The starting design is a nanobody that sits against the strands and neighboring loops of a response regulator from Methanobacteriaceae, using all three of its complementarity-determining regions (CDRs) and part of its framework.

Target sequence: MNYRPIKVLLIEDDPNHARALEAMLERVKEFDYVLVHCYKLHDGLEELKNTKFDVILLDLRLPDSEGISTFRAVHSNFPEIPIVIFTALFNHEIALQSLKEGAQEYLFKGEFDGQDLSTAIMHSMARVQHLLSLKTVYST

Starting nanobody: QVQLVESGGGLVQAGGSLRLSCAASGFTFSNQFMYWYRQAPGKEREWVAAITPDGGRTEYADSVKGRFTISRDNAKNTVYLQMNSLKPEDTAVYYCYVDLYDDYWGQGTQVTVSA

Computed backbone of the complex, before any changes:
């Protein structure tokens, strides 16, 4: 059975980190994907205004934004799209706060593999889709 | 109003080729991922091909890889499916699809591949 590819927005300024993440995704067998890559937060927000995505892979350290404010800028404008944070920003307080505020996963660069990434994406999408289905039932 | 109109289906012998078109209107076509699906008699609708907004990346179901090619012309608001080396199991209604927070489907075009 063939399911449609997942629509992925990657917001990451370092081309080496983007290539490493795409190499991990290319080995994922649980789903197919199509990906748009943006280098800056501003460009990622513009893409989200114009194109429907299934998941956002977000680095918190970007040329135009850093830390929790990067997550908040995306999440406050697009709360219905799951966000998986992957970043070299090794700050467990920011990680905990991001998860409390609605980030679906917080992955530290160099501490996860393709299976971890695949699992984070699939679980994040399933959690948000379940929550949206509950809102639809109760709002009617 | 979002509209997707497929064309180019028909009857073809096994080993032959067809090119499907889907004319899109009512949204900014160049900003959206576009998809082809198909539904054979008695089967669930299945994904066939996908293309990014700028056309730079494509993906295919395993059953059609190497035989089918998705492309787009953003100036004409049209997405295409070139189907080569057709087999009887490719017989289906083919649908164009876009996700714009709701699902939007074309009416479909019938492709029939005879042995």
């Amino acid at each position: 059975m063939n399911y449609r590819p997942i629509k992925v927005l990657l917001i990451e300024d370092d081309p080496n980190h983007a290539r490493a993440l795409e190499a991990m995704l290319e080995r994922v067998k649980e789903f197919d994907y199509v990906l748009v890559h943006c280098y800056k937060l501003h460009d990622g927000l513009e893409e989200l205004k114009n194109t429907k995505f299934d998941v956002i892979l977000l680095d918190l350290r970007l040329p135009d934004s850093e830390g929790i404010s990067t997550f908040r800028a995306v999440h406050s404008n697009f709360p219905e799209i799951p966000i998986v944070i992957f970043t070299a920003l090794f700050n467990h307080e920011i990680a905990l706060q991001s998860l409390k505020e609605g980030a679906q996963e917080y992955l530290f660069k160099g501490e996860f593999d393709g299976q971890d990434l695949s699992t984070a994406i699939m679980h994040s999408m399933a959690r948000v889709q379940h929550l949206l289905s509950l809102k639809t039932v109760y709002s009617t | 109003q979002v509209q997707l109109v497929e064309s180019g289906g028909g009857l073809v012998q096994a080993g032959g080729s067809l090119r499907l078109s889907c004319a899109a209107s009512g949204f900014t076509f160049s900003n959206q991922f576009m998809y082809w699906y198909r539904q054979a008699p008695g089967k669930e609708r299945e994904w066939v091909a996908a293309i990014t907004p700028d056309g730079g990346r494509t993906e295919y179901a395993d059953s059609v890889k190497g035989r089918f090619t998705i492309s787009r012309d953003n100036a004409k608001n049209t997405v295409y499916l070139q189907m080569n080396s057709l087999k009887p199991e490719d017989t289906a209604v083919y649908y164009c699809y876009v996700d714009l927070y709701d699902d939007y489907w074309g009416q479909g075009t019938q492709v029939t591949v005879s042995a």

All structures and binding outcomes here are predictions, with no affinity measurements to support them. Residues are numbered sequentially along each chain, not by an antibody scheme.

In CDR1, Phe33 lies among the target's Lys7, Val34, Val36, Thr51 and Phe53, while Asn31 and Gln32 make hydrogen bonds around target Asn50 and Thr51. The nanobody's Tyr35, Trp47 and Ala50 cover the target's N-terminal loop around Pro5. In CDR2, Thr52 and Glu59 touch target Val34, and Arg57 pairs with target Glu22. From CDR3, Asp99 forms salt bridges with the target's Arg4, Lys7 and Lys52, and Tyr101 rests against that same Lys52. Each step mutates the baseline, the best design so far, and is compared with it.

The first step, R57H in CDR2, is predicted to strengthen binding greatly. The arginine's salt bridge to target Glu22 is lost, but histidine settles against the target's Tyr33 and Val34 and hydrogen bonds to the backbone of Leu35. The nanobody's Thr52 also gains contact with target Val36. A compact ring that can both cover a strand and bond to its backbone appears to be worth more here than a flexible charge pair. R57H joins the baseline.

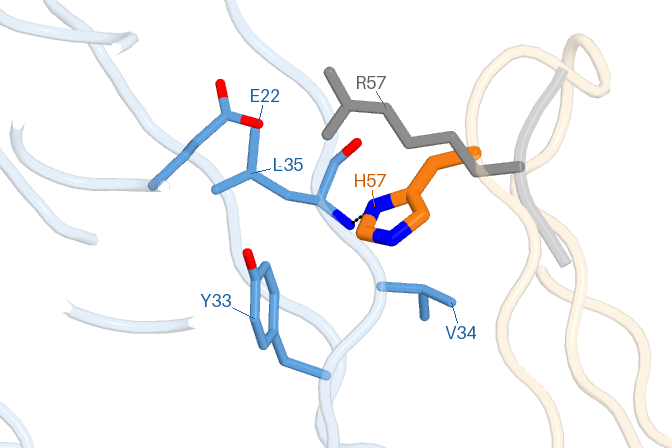
R57H, with the old side chain in gray, the new one in orange, and target Glu22, Tyr33, Val34 and Leu35 in blue. Here and below, any dashes link polar atoms that lie close in one sampled model; only those that persist from model to model count as bonds in the text.

N31R, in CDR1, comes out behind in the prediction. Like asparagine, arginine touches target Asn50 and hydrogen bonds through its own backbone to target Thr51. The longer, charged side chain adds no interaction, and the unchanged contacts do not explain the decline. Asn31 stays.

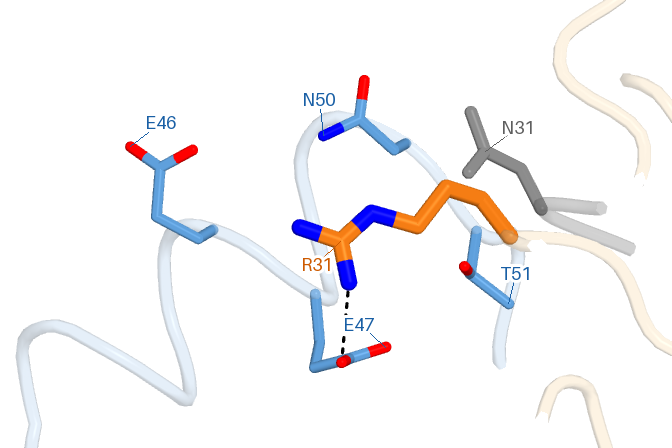
N31R beside target Glu46, Glu47, Asn50 and Thr51.

With E59M in CDR2, the nanobody is far less likely to bind, by the model. In the baseline, Glu59 touches the target's Pro5 and Asp32, which places two negative charges close together. Removing one might seem helpful, yet the methionine variant has no reliable placement on the target and is set aside.

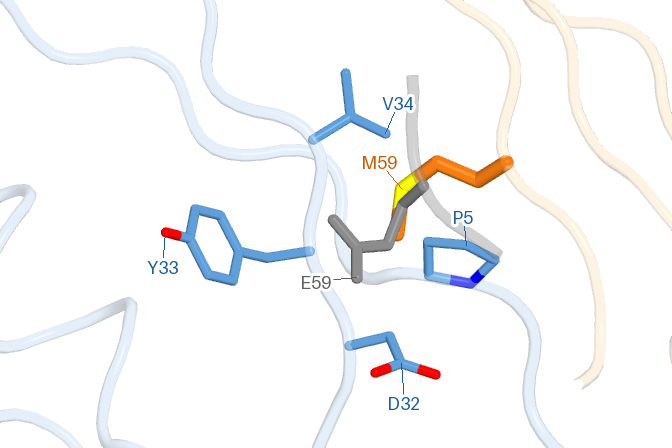
E59M with target Pro5, Asp32, Tyr33 and Val34.

The CDR2 mutation T52H is computed to be strongly unfavorable. Threonine fits against the target's Val34 and Val36, whereas histidine leaves the binding arrangement uncertain. Its ring may be too bulky for a space that suits a short, branched side chain, and Thr52 is retained.

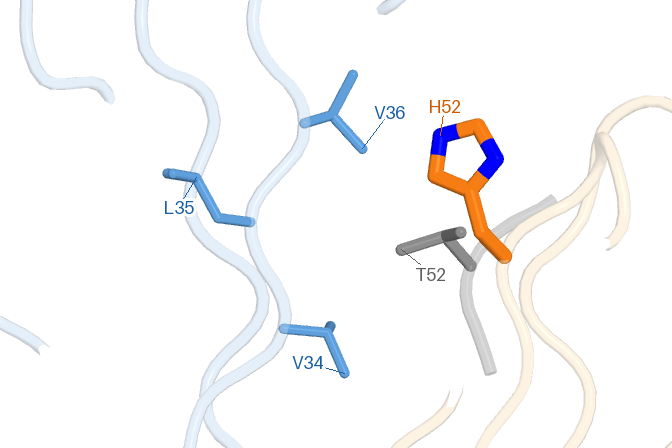
T52H next to target Val34, Leu35 and Val36.

E59L is expected to reduce affinity sharply. Once leucine replaces the glutamate beside target Pro5 and Asp32, no dependable complex emerges. Since methionine behaves alike, the position may need a polar or charged group, although the contacts do not show why. An apparent charge conflict is not enough to justify a hydrophobic replacement, and Glu59 remains.

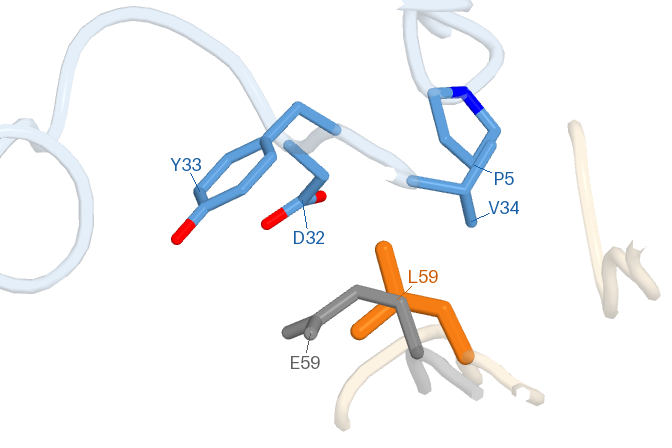
E59L near target Pro5, Asp32, Tyr33 and Val34.

In CDR1, F33M comes out far behind in the prediction. The baseline's phenyl ring nestles among target Lys7, Val34, Thr51 and Phe53, but the methionine variant cannot be placed with confidence. Methionine is hydrophobic too, so the loss suggests that the ring's flat, rigid shape matters. The baseline is unchanged.

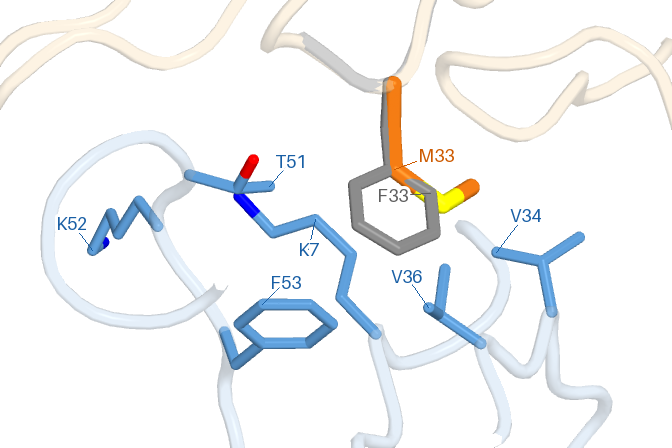
F33M overlaid on the baseline's pose, among target Lys7, Val34, Val36, Thr51 and Phe53.

T52L is predicted to weaken binding severely. Leucine would seem a natural partner for target Val34 and Val36, which threonine touches, but it yields no well-defined binding mode. Both leucine and histidine are larger than threonine, which points to limited room, though loss of the hydroxyl may also count. Threonine is kept.

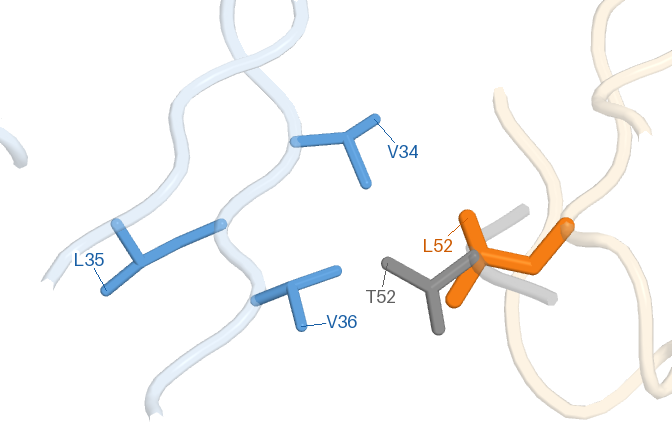
T52L alongside target Val34, Leu35 and Val36.

The next step, F33V, makes binding much less likely, by the model. No trustworthy arrangement replaces the one built around phenylalanine. Valine is probably too short to span the patch from target Val34 to Thr51 and Phe53, and the mutation is dropped.

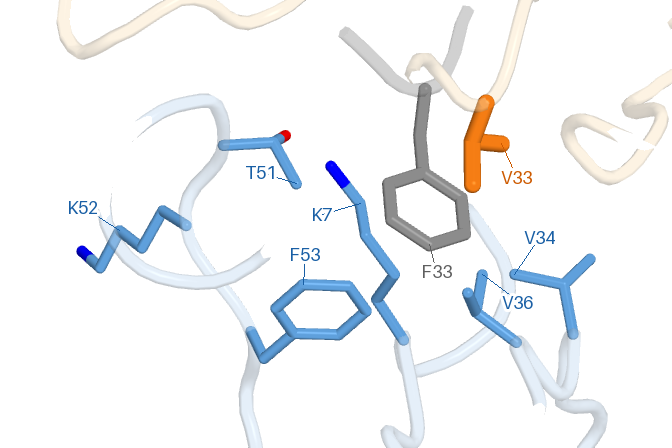
F33V with target Lys7, Val34, Val36, Thr51 and Phe53.

D99K, a charge reversal in CDR3, is computed to be highly unfavorable. Aspartate forms salt bridges with target Arg4, Lys7 and Lys52, despite lying near target Asp54. With lysine, the nanobody has no settled position. Repulsion from the basic cluster plausibly outweighs any attraction to the nearby acid, and Asp99 stays.

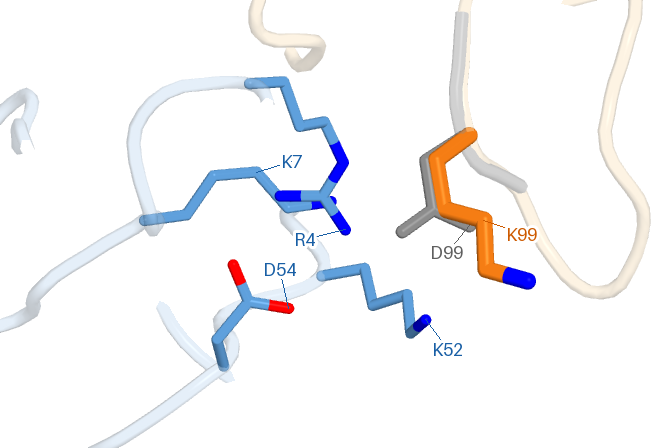
D99K superimposed on the baseline's pose, with target Arg4, Lys7, Lys52 and Asp54.

For H57V in CDR2, a large reduction in affinity is expected. Histidine lies against target Tyr33 and Val34 and bonds to the backbone of Leu35, while the valine variant gives no convincing complex. Valine has less reach and no side-chain hydrogen bonding group, and either shortcoming could be responsible. His57 is retained.

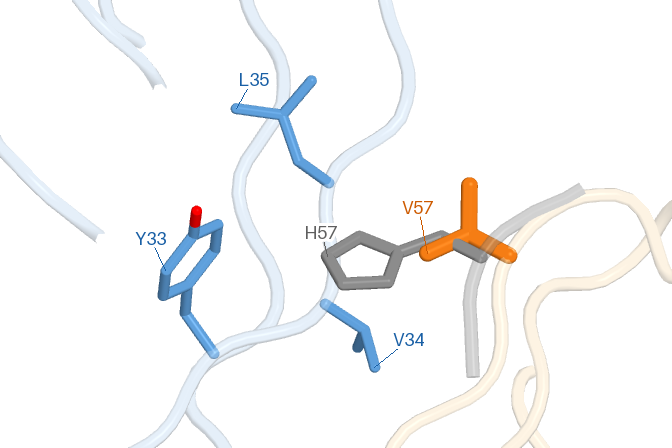
H57V beside target Tyr33, Val34 and Leu35.

F33Y falls far behind the baseline in the prediction. Tyrosine preserves the ring that contacts target Lys7, Val34, Thr51 and Phe53, yet the variant's placement is uncertain. The added hydroxyl may lack room or a hydrogen bonding partner, so aromatic character alone seems insufficient. Phenylalanine remains.

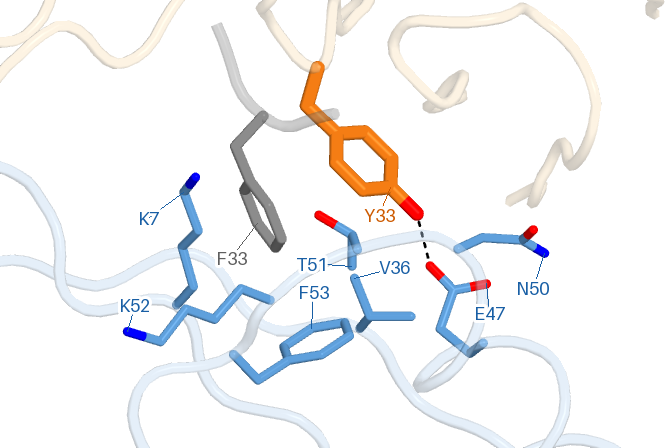
F33Y among target Lys7, Val36, Glu47, Asn50, Thr51 and Phe53.

Y35D, in CDR1, leaves predicted binding about the same. Tyrosine touches target Arg4, Pro5 and Lys7, with hydrogen bonds to Arg4 and the Pro5 backbone, whereas aspartate only grazes Lys7. The nanobody's Asp99 also loses its salt bridges to target Arg4 and Lys7, and its Trp47 parts from target Asp32, while its Phe33 gains target Val36. That so much can be lost at no clear cost suggests the tyrosine's interactions are dispensable. With no gain, the mutation is not carried forward.

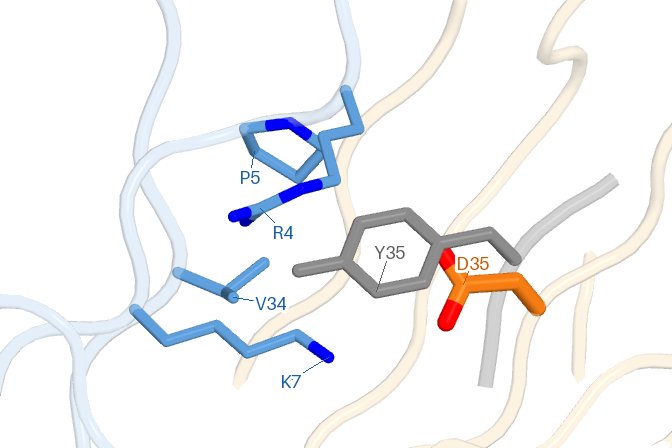
Y35D with target Arg4, Pro5, Lys7 and Val34.

F33N is predicted to weaken binding greatly. The ring's contacts with target Lys7, Val34, Thr51 and Phe53 give way to an interface that cannot be reliably defined. A small polar amide is presumably a poor cover for this largely nonpolar patch, and the baseline stands.

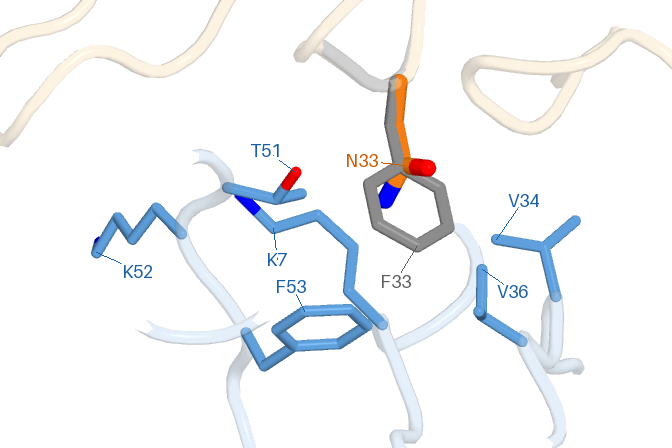
F33N laid onto the baseline's pose, near target Lys7, Val34, Val36, Thr51 and Phe53.

L100M, in CDR3, is computed to be favorable. Neither leucine nor methionine makes lasting contact with the target. Elsewhere, the nanobody's Gln32 gains a hydrogen bond to target Thr51 and its Phe33 reaches target Val36, while its Asn31 loses the backbone bond to Thr51 and its Asp99 no longer presses against target Lys52. The effect may be indirect, through the way the loops settle, but these exchanges do not establish a cause. L100M joins R57H in the baseline.

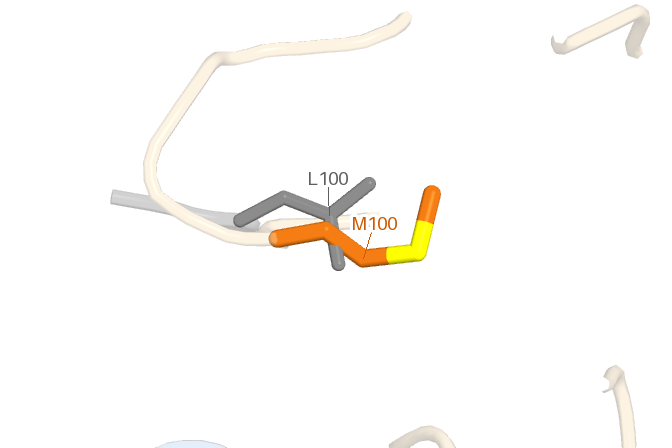
L100M, with no target residue close enough to be drawn.

Y35L comes out ahead in the prediction. In the current baseline, tyrosine touches target Arg4 and Pro5, and leucine keeps only the Arg4 contact. The nanobody's Asn31 recovers its backbone bond to target Thr51, and its Asp99 again rests against target Lys52, though it loses the salt bridge to Arg4. A smaller nonpolar residue may let its neighbors seat better, a net benefit that the charged aspartate does not bring. Y35L is carried forward.

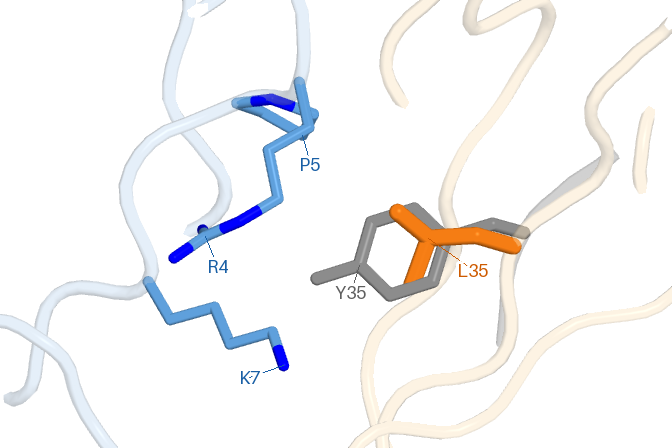
Y35L next to target Arg4, Pro5 and Lys7.

H57V, repeated on this updated baseline, again makes the nanobody far less likely to bind, by the model. Histidine still contacts target Tyr33, Val34 and the Leu35 backbone, and valine again gives no credible placement. The mutations at nanobody positions 35 and 100 evidently do not compensate, so histidine stays.

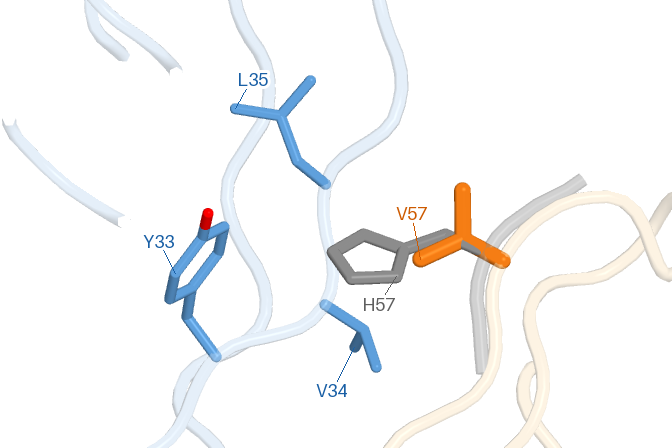
H57V on the updated baseline, with target Tyr33, Val34 and Leu35.

F33L is expected to reduce affinity substantially. Leucine keeps contact with target Lys7, Val34 and Val36 but no longer reaches Thr51 or Phe53. The interface shifts around it: the nanobody's Asn31, Ala50 and Thr52 lose their links to target Thr51, Pro5 and Val34, respectively. In exchange, nanobody Leu35 touches target Pro5, and nanobody Tyr101 meets target Thr51 and bonds to the backbone of Leu48. Together with the other replacements, this suggests that the site needs phenylalanine's particular size and shape, and Phe33 is kept.

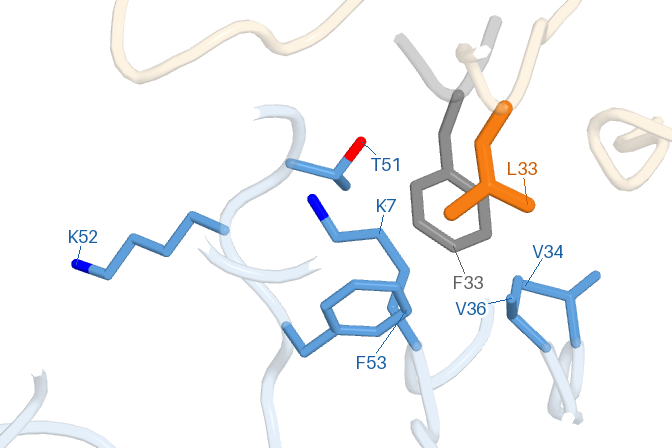
F33L among target Lys7, Val34, Val36, Thr51 and Phe53.

A50S, in CDR2, is computed to be strongly unfavorable. Serine touches target Pro5 just as alanine does, while the nanobody's Glu59 gains contact with target Val34 and its Trp47 loses target Asp32. These modest shifts do not account for so large an effect, although burying a hydroxyl against proline could be costly. Ala50 remains.

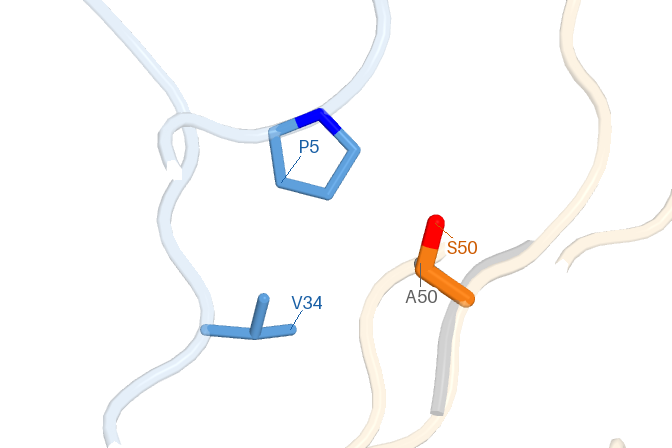
A50S beside target Pro5 and Val34.

The best design overall is Y35L/R57H/L100M, which comes out far ahead of the starting nanobody in the prediction and has a confidently modelled interface.

Final nanobody: QVQLVESGGGLVQAGGSLRLSCAASGFTFSNQFMLWYRQAPGKEREWVAAITPDGGHTEYADSVKGRFTISRDNAKNTVYLQMNSLKPEDTAVYYCYVDMYDDYWGQGTQVTVSA

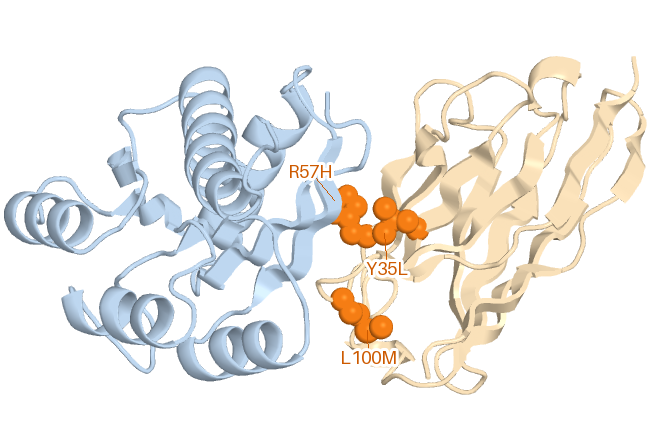
The final complex, with the target in pale blue, the nanobody in pale orange, and the side chains of Y35L/R57H/L100M as orange spheres.

Against this target, the predictions favor a binder with phenylalanine at position 33, spanning the patch formed by target Lys7, Val34, Val36, Thr51 and Phe53. They favor histidine at 57 to lie along the target's strand and bond to its Leu35 backbone, and aspartate at 99 to face target Lys7 and Lys52. Small binder residues suit the close approaches, with Ala50 against target Pro5 and Thr52 against target Val34 and Val36. Leucine at binder position 35 and methionine at 100 each improve predicted binding, the latter without steady contact of its own.

The predictions disfavor smaller, more flexible or more polar substitutes for the binder's Phe33, even tyrosine. They also argue against added bulk at 52, a hydroxyl at 50, valine or a return to arginine at 57, and positive charge at 99 or, less severely, arginine at 31. At position 59 they prefer glutamate to a hydrophobic side chain, despite its nearness to the target's Asp32.